# Substitutions in a minibinder against acetone carboxylase

The target was acetone carboxylase from Microbacteriaceae.

Target sequence: MTNAKCSRAGCALDAAWLISWRNPKVHAPDRVKSWAACDEHRSYLVDYLSARDFYLKDEKFDPKHT

Starting binder sequence: MKVIVEESNNWVLLRFFVNGRSFAIFAEKNGPIRLIDATTGRRISARTIKRAGMSSRELLELLIAAVASFGHDPEREREARRIANQ

Predicted structure:
């Protein structure tokens, strides 16, 4: 069992952020997607989604258990 | 356009219609992107979908939507662009 990993391809770091997003051309209004992100790639992933108007929010989480 | 999404941890399927014809994009997390005639189940080319009436830009948007299910991978986006431009 492993902690959630960063959603940037090739990154092996543990995630500390959960980024919520939705593609309105594909996803129904109630269908929200999540990308987990490490501290180093958080802004990279947020910028990618924001440039496409997919970004909704992100929040830090505590990966200490569960 | 209406897109029906089915997905799991390891794959995603986008089903859609182009002028009455049913198509799908099937993408595996660690495998190739496949274009499918959803009526017959046979693998097809991007040219077939475009000939039915979908633009390269529209097809690219769907291909990127499929691979984005797994995170951001610039190499998978490059693959999506190559397929859309066939």
């Amino acid at each position: 069992m492993t902690n959630a990993k960063c959603s940037r391809a090739g990154c092996a770091l543990d995630a500390a952020w959960l980024i919520s997003w939705r593609n309105p051309k594909v996803h129904a209004p109630d269908r929200v997607k999540s990308w987990a992100a490490c501290d180093e790639h958080r802004s990279y992933l947020v910028d990618y989604l924001s440039a496409r108007d997919f970004y909704l929010k992100d929040e830090k989480f505590d990966p200490k258990h569960t | 356009m209406k897109v029906i999404v089915e997905e799991s941890n390891n794959w995603v399927l986008l089903r859609f219609f182009v002028n009455g014809r049913s198509f799908a994009i099937f993408a595996e997390k660690n495998g190739p992107i496949r274009l499918i005639d959803a009526t017959t189940g046979r693998r097809i080319s991007a040219r077939t979908i475009k000939r039915a009436g979908m633009s390269s830009r529209e097809l690219l948007e769907l291909l990127i939507a499929a691979v984005a299910s797994f995170g951001h991978d610039p190499e998978r986006e490059r693959e999506a662009r190559r397929i859309a431009n066939q």

All structures and effects on binding were predicted computationally, and none was measured.

## Design 1: A68K

With A68K in place, the binder was predicted to bind the target far worse. Ala68, in the binder's second helix, had rested against target Trp21 and formed a backbone hydrogen bond to Trp35. The lysine variant could not be placed reliably, but a positive charge was plausibly unwelcome among these aromatic rings and near target Arg52. The starting binder remained the parent sequence.

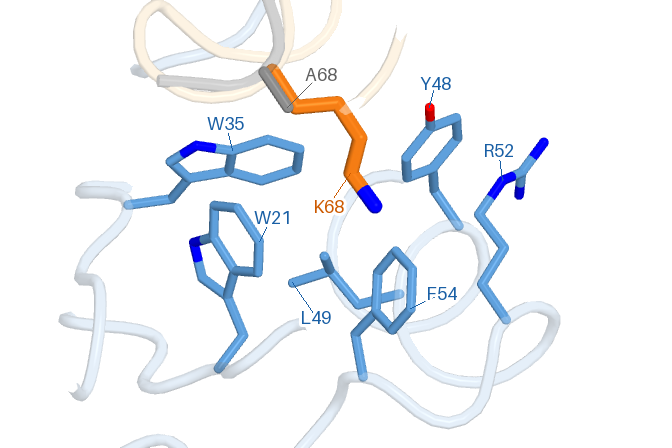
A68K laid onto the earlier pose, with the old side chain in gray, the new one in orange, and target residues including Trp21, Trp35 and Arg52 in blue. These views use one predicted model apiece and draw its polar contacts as dashes; some don't hold up in repeat predictions, and the text doesn't count them.

## Design 2: A68M

With A68M, the predicted association with the target improved. Met68 kept the contact with target Trp21 and the backbone hydrogen bond, and also lay against Trp35, Tyr48 and Phe54. Its flexible, uncharged side chain probably filled an aromatic pocket that alanine had left partly empty. This design became the parent sequence.

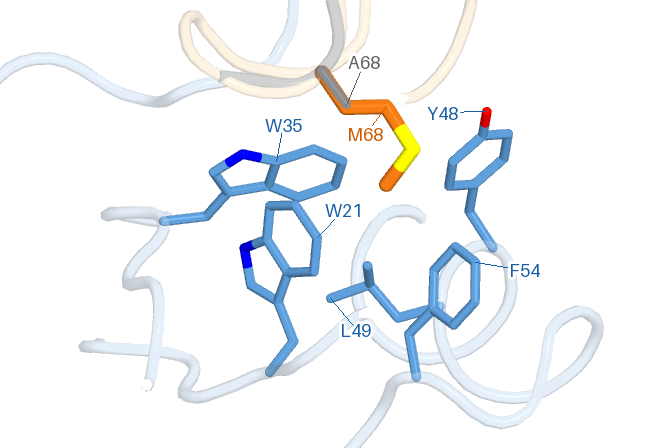
A68M among target Trp21, Trp35, Tyr48, Leu49 and Phe54.

## Design 3: E7W

The predicted consequence of E7W was weakened binding. Glu7, on the binder's first strand, had formed salt bridges with target Arg31 and Lys33, whereas tryptophan only leaned against Arg31. The ring contact apparently did not repay the loss of charge pairing, and the substitution was dropped.

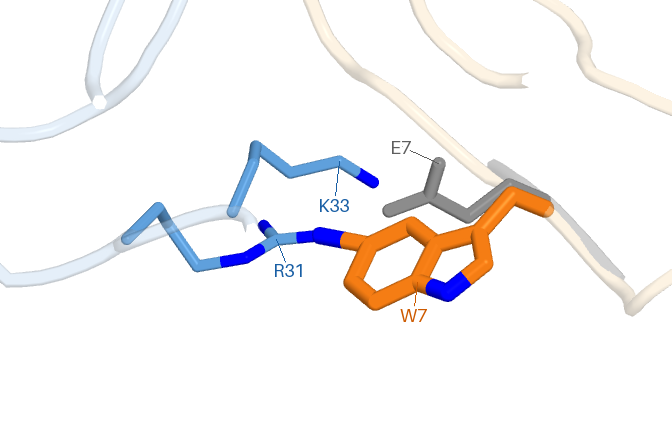
E7W beside target Arg31 and Lys33.

## Design 4: H72E+E77P

Carrying H72E+E77P, the binder was expected to bind much more poorly. Its loop residue His72 had made main-chain hydrogen bonds with target Ser7 and Ala9, nestled against Trp35, Tyr44 and Tyr48, and hydrogen-bonded to Tyr44. Glu77, in its third helix, had engaged target Tyr48 and Arg52.

No dependable complex emerged for the variant. A carboxylate among the rings or a proline distorting the helix could have been responsible, and neither substitution was kept.

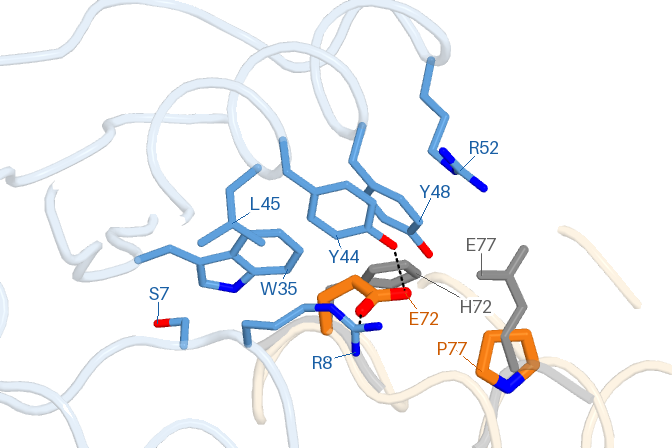
H72E+E77P with nearby target residues, including Trp35, Tyr44, Tyr48 and Arg52.

## Design 5: V5R+L13M+F17E

With V5R+L13M+F17E, the modelled association deteriorated sharply. On the binder's first strand, Val5 had grazed target Val26, and its replacement put a positive charge near target Lys33. Positions 13 and 17, on the second strand, had no lasting target contact before or after. Repulsion at Arg5 or a fold destabilized by losing Phe17 may have outweighed a new contact between binder Glu61 and target Lys25. The parent sequence was retained.

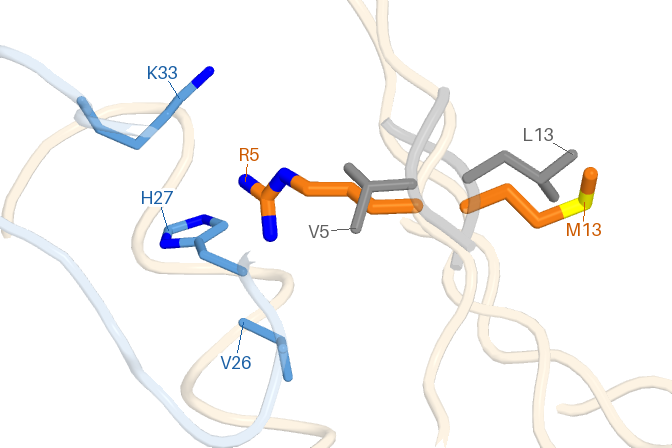
V5R+L13M, shown with target Val26, His27 and Lys33.

## Design 6: M1Q+D73N

The computed consequence of M1Q+D73N was strengthened binding. The contacts did not explain it: the binder's first residue still only brushed target Lys25, and loop residue 73 still rested on target Ala9. Neither substitution could be credited alone, and both joined A68M in the parent sequence.

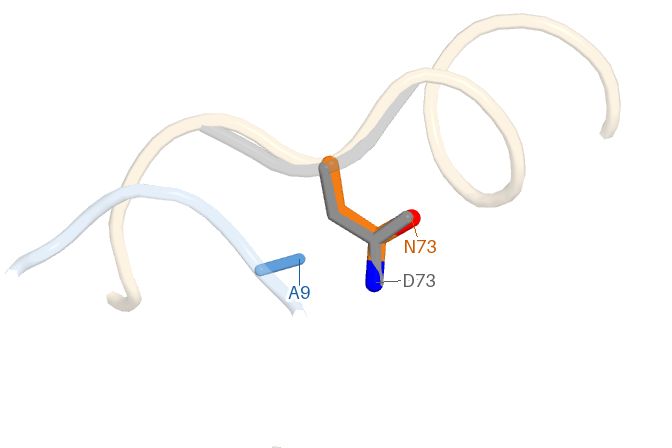
D73N next to target Ala9.

## Design 7: E61L+H72R

With E61L+H72R in place, the binder was predicted to bind about as well as the parent sequence. Leu61, in the second helix, gave up the salt bridge to target Lys25. Arg72 reproduced the interactions of histidine and also reached target Leu45, probably because its flat, hydrogen-bonding end suited the aromatic surroundings. The substitutions may each have mattered little or may have offset one another, and neither was carried forward.

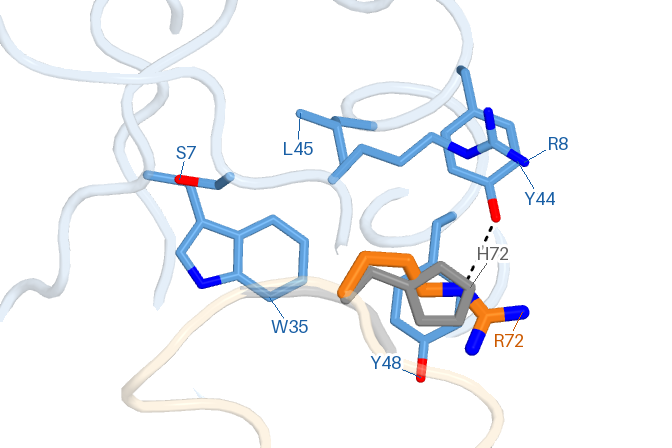
H72R with target Ser7, Arg8, Trp35, Tyr44, Leu45 and Tyr48.

## Design 8: M68E+N73S

With M68E+N73S, the predicted association held roughly level. Binder Glu68 lost target Phe54 but still lay against Trp21, Trp35 and Tyr48, kept the backbone hydrogen bond, and gained a hydrogen bond to Tyr48. That polar interaction may have compensated for reduced packing. Binder Ser73 only skimmed target Ala9, and binder Glu77 lost its packing against Tyr48. The parent sequence was unchanged.

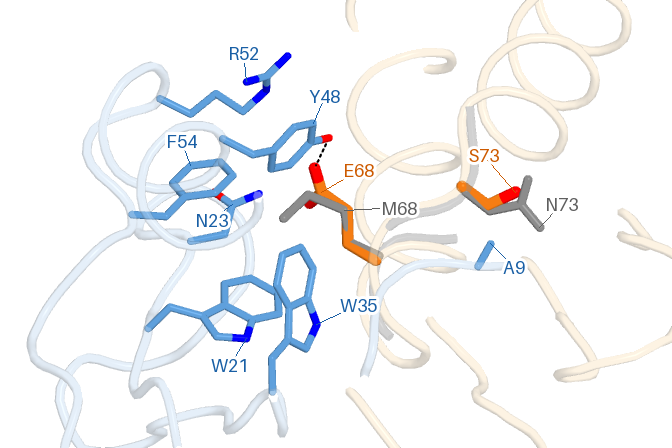
M68E+N73S with target residues including Ala9, Trp21, Trp35, Tyr48 and Phe54.

## Design 9: E61L+E77Q

The modelled consequence of E61L+E77Q was weaker binding. Leu61 again forfeited the salt bridge to target Lys25, while Gln77 kept a hydrogen bond to target Tyr48 but no longer lay against it. Binder His72 also exchanged its hydrogen bond to target Tyr44 for one to Arg8 and met Leu45. Removing acidic groups plausibly worsened the match to a basic surface, although the individual effects were not separated. The design was set aside.

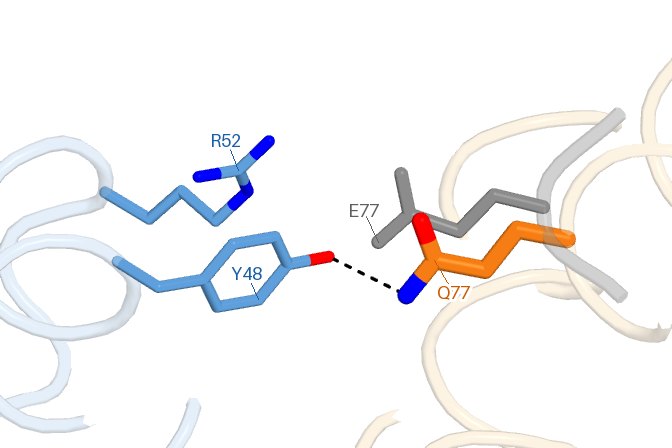
E77Q near target Tyr48 and Arg52.

## Design 10: V5L+M68T+P74E

With V5L+M68T+P74E in place, the binder was computed to bind far worse. Thr68 retained its interactions with target Trp35 and Tyr48 but lost Trp21 and Phe54, suggesting that a short, branched side chain filled the pocket poorly. Leu5 made only glancing contact with target His27.

Glu74, in the third helix, replaced proline's packing against target Arg8 with a salt bridge and hydrogen-bonded to Tyr44, while binder Glu77 paired with target Arg52. These polar gains did not rescue the combination, which was discarded.

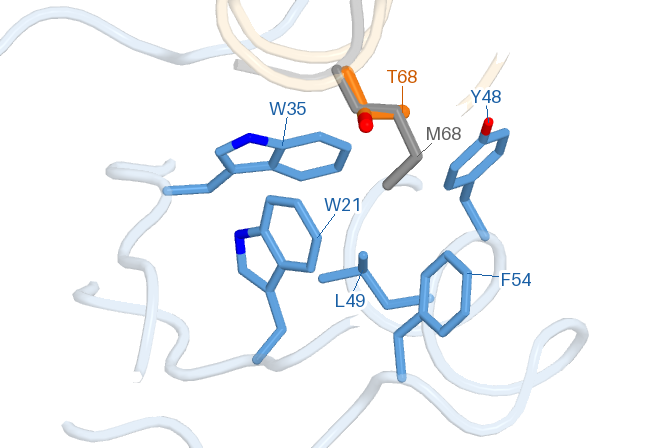
M68T among target Trp21, Trp35, Tyr48, Leu49 and Phe54.

## Design 11: V3S+E7N

With V3S+E7N, the computed association deteriorated greatly. Ser3, in the binder's opening loop, traded light contact with target Lys25 and Val26 for a hydrogen bond to the Val26 backbone, and binder Val5 gained a backbone hydrogen bond to target Arg31. Asn7 still reached Arg31 and Lys33, but through hydrogen bonds in place of salt bridges. The lost charge was a likely cause, though V3S may have contributed. Neither substitution was kept.

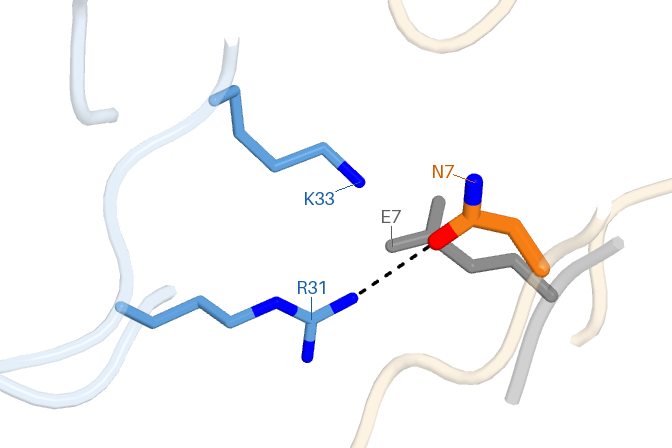
E7N facing target Arg31 and Lys33.

## Design 12: E7R+I64L

The predicted consequence of E7R+I64L was severely weakened binding. Arg7 held no stable contact with the target, consistent with repulsion from its Arg31 and Lys33. In the binder's second helix, Leu64 lost the marginal contact that isoleucine had made with target Tyr48. Charge reversal seemed the likelier explanation, although it was not tested alone, and the parent sequence stood.

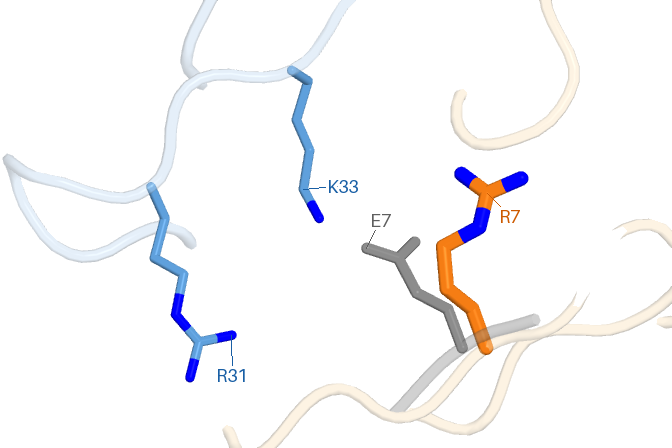
E7R shown with target Arg31 and Lys33.

## Design 13: R51K

With R51K in place, the binder was expected to bind about the same. Position 51, in its first helix, did not steadily engage the target with either side chain, and the exchange preserved the positive charge. The parent sequence kept Arg51.

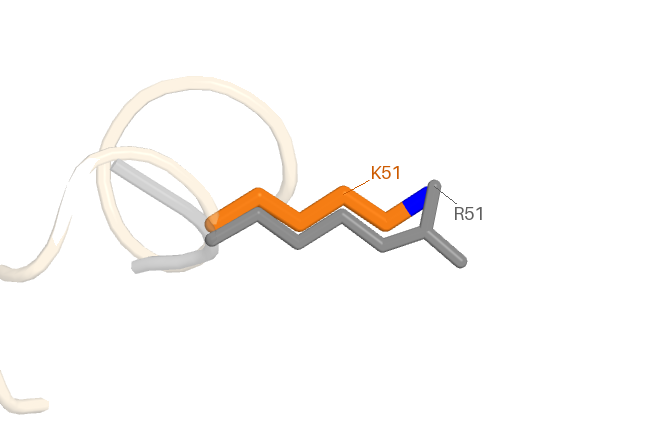
R51K, with no target residue close enough to be drawn.

## Design 14: R21K+A27K+S69E

With R21K+A27K+S69E, the modelled association improved. Binder positions 21 and 27, on the third strand, had no persistent target contact before or after. Ser69, in the second helix, had also lacked one, but Glu69 formed a hydrogen bond to target His27 and a salt bridge with Lys33. These interactions offered the simplest explanation, although no design isolated S69E. All three substitutions entered the parent sequence.

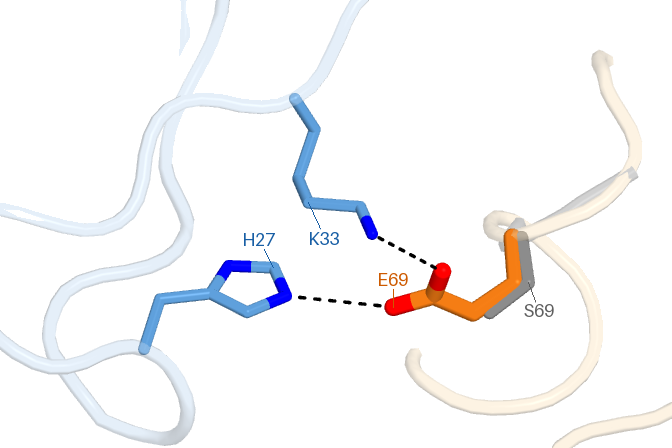
S69E beside target His27 and Lys33.

## Design 15: E7P+P74N+E77G

The computed consequence of E7P+P74N+E77G was greatly weakened binding. The substitutions removed side chains that had met target Arg31 and Lys33, Arg8, and Tyr48, respectively, and the variant's position on the target was too uncertain to interpret. Proline in a strand and glycine in a helix may also have destabilized the binder. The design was not carried forward.

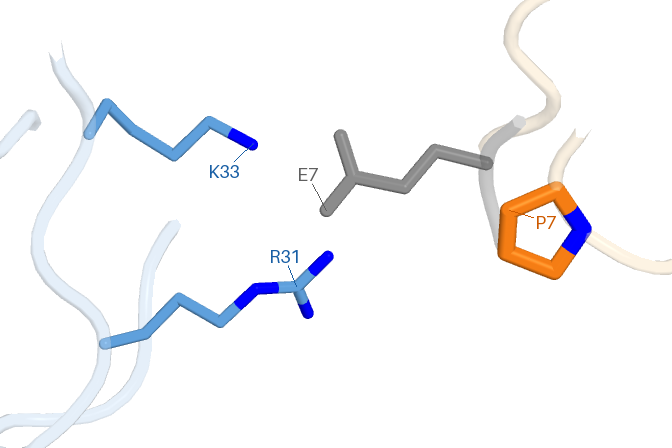
E7P laid onto the earlier pose, with target Arg31 and Lys33.

## Design 16: E7D

With E7D in place, the binder was predicted to bind worse. Asp7 still formed salt bridges with target Arg31 and Lys33, so the contacts alone did not account for the result. The shorter side chain may have reached these partners with poorer geometry. Glu7 was retained.

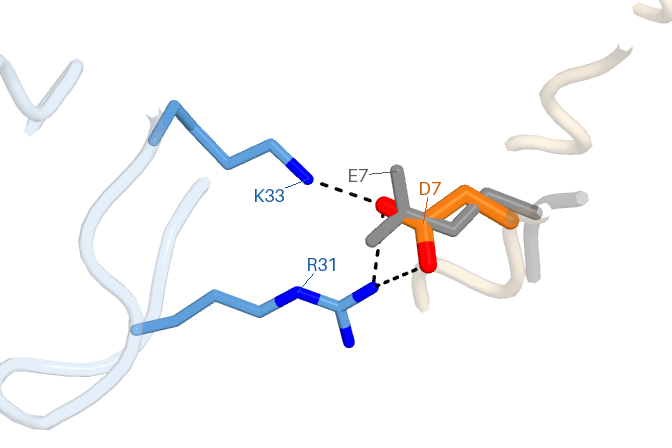
E7D alongside target Arg31 and Lys33.

## Combined substitutions: M1Q+R21K+A27K+A68M+S69E+D73N

Design 14 was the best overall. It was predicted to bind far better than the starting binder, and its interface was modelled with confidence.

Final binder sequence: QKVIVEESNNWVLLRFFVNGKSFAIFKEKNGPIRLIDATTGRRISARTIKRAGMSSRELLELLIAAVMEFGHNPEREREARRIANQ

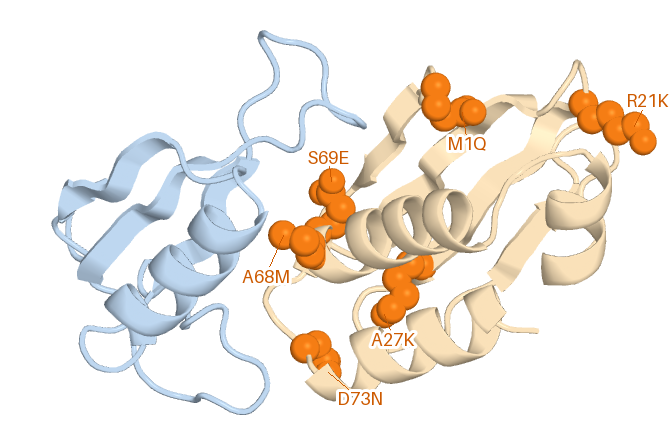
The final complex, with the target in pale blue, the binder in pale orange, and side chains that differ from the start as orange spheres.

## What the predictions favored

At binder position 68, the predictions favored a long side chain against target Trp21, Trp35 and Tyr48. Methionine, which also reached Phe54, improved on alanine, and glutamate did about as well as methionine when paired with N73S. Binder position 72 joined the neighboring aromatic surface to the backbone of target Ser7 and Ala9, with either histidine or, alongside E61L, arginine.

Acidic side chains were favored around this center. Glutamate at binder position 7, facing target Arg31 and Lys33, outperformed every design that replaced it, suggesting that both charge and length mattered. Support for binder Glu69 near target His27 and Lys33, Glu61 near Lys25, and Glu77 against Tyr48 came only from combined substitutions. Binder Val3 and Ala65 against target Val26, Asn73 against Ala9, and Pro74 against Arg8 completed the interface.

The predictions argued against lysine at binder position 68 and, less directly, against threonine there, arginine at 5 or 7, glutamate at 72, and proline or glycine at 77. Added hydrogen bonds and salt bridges did not save designs that also gave up the charge of Glu7 or the reach of residue 68.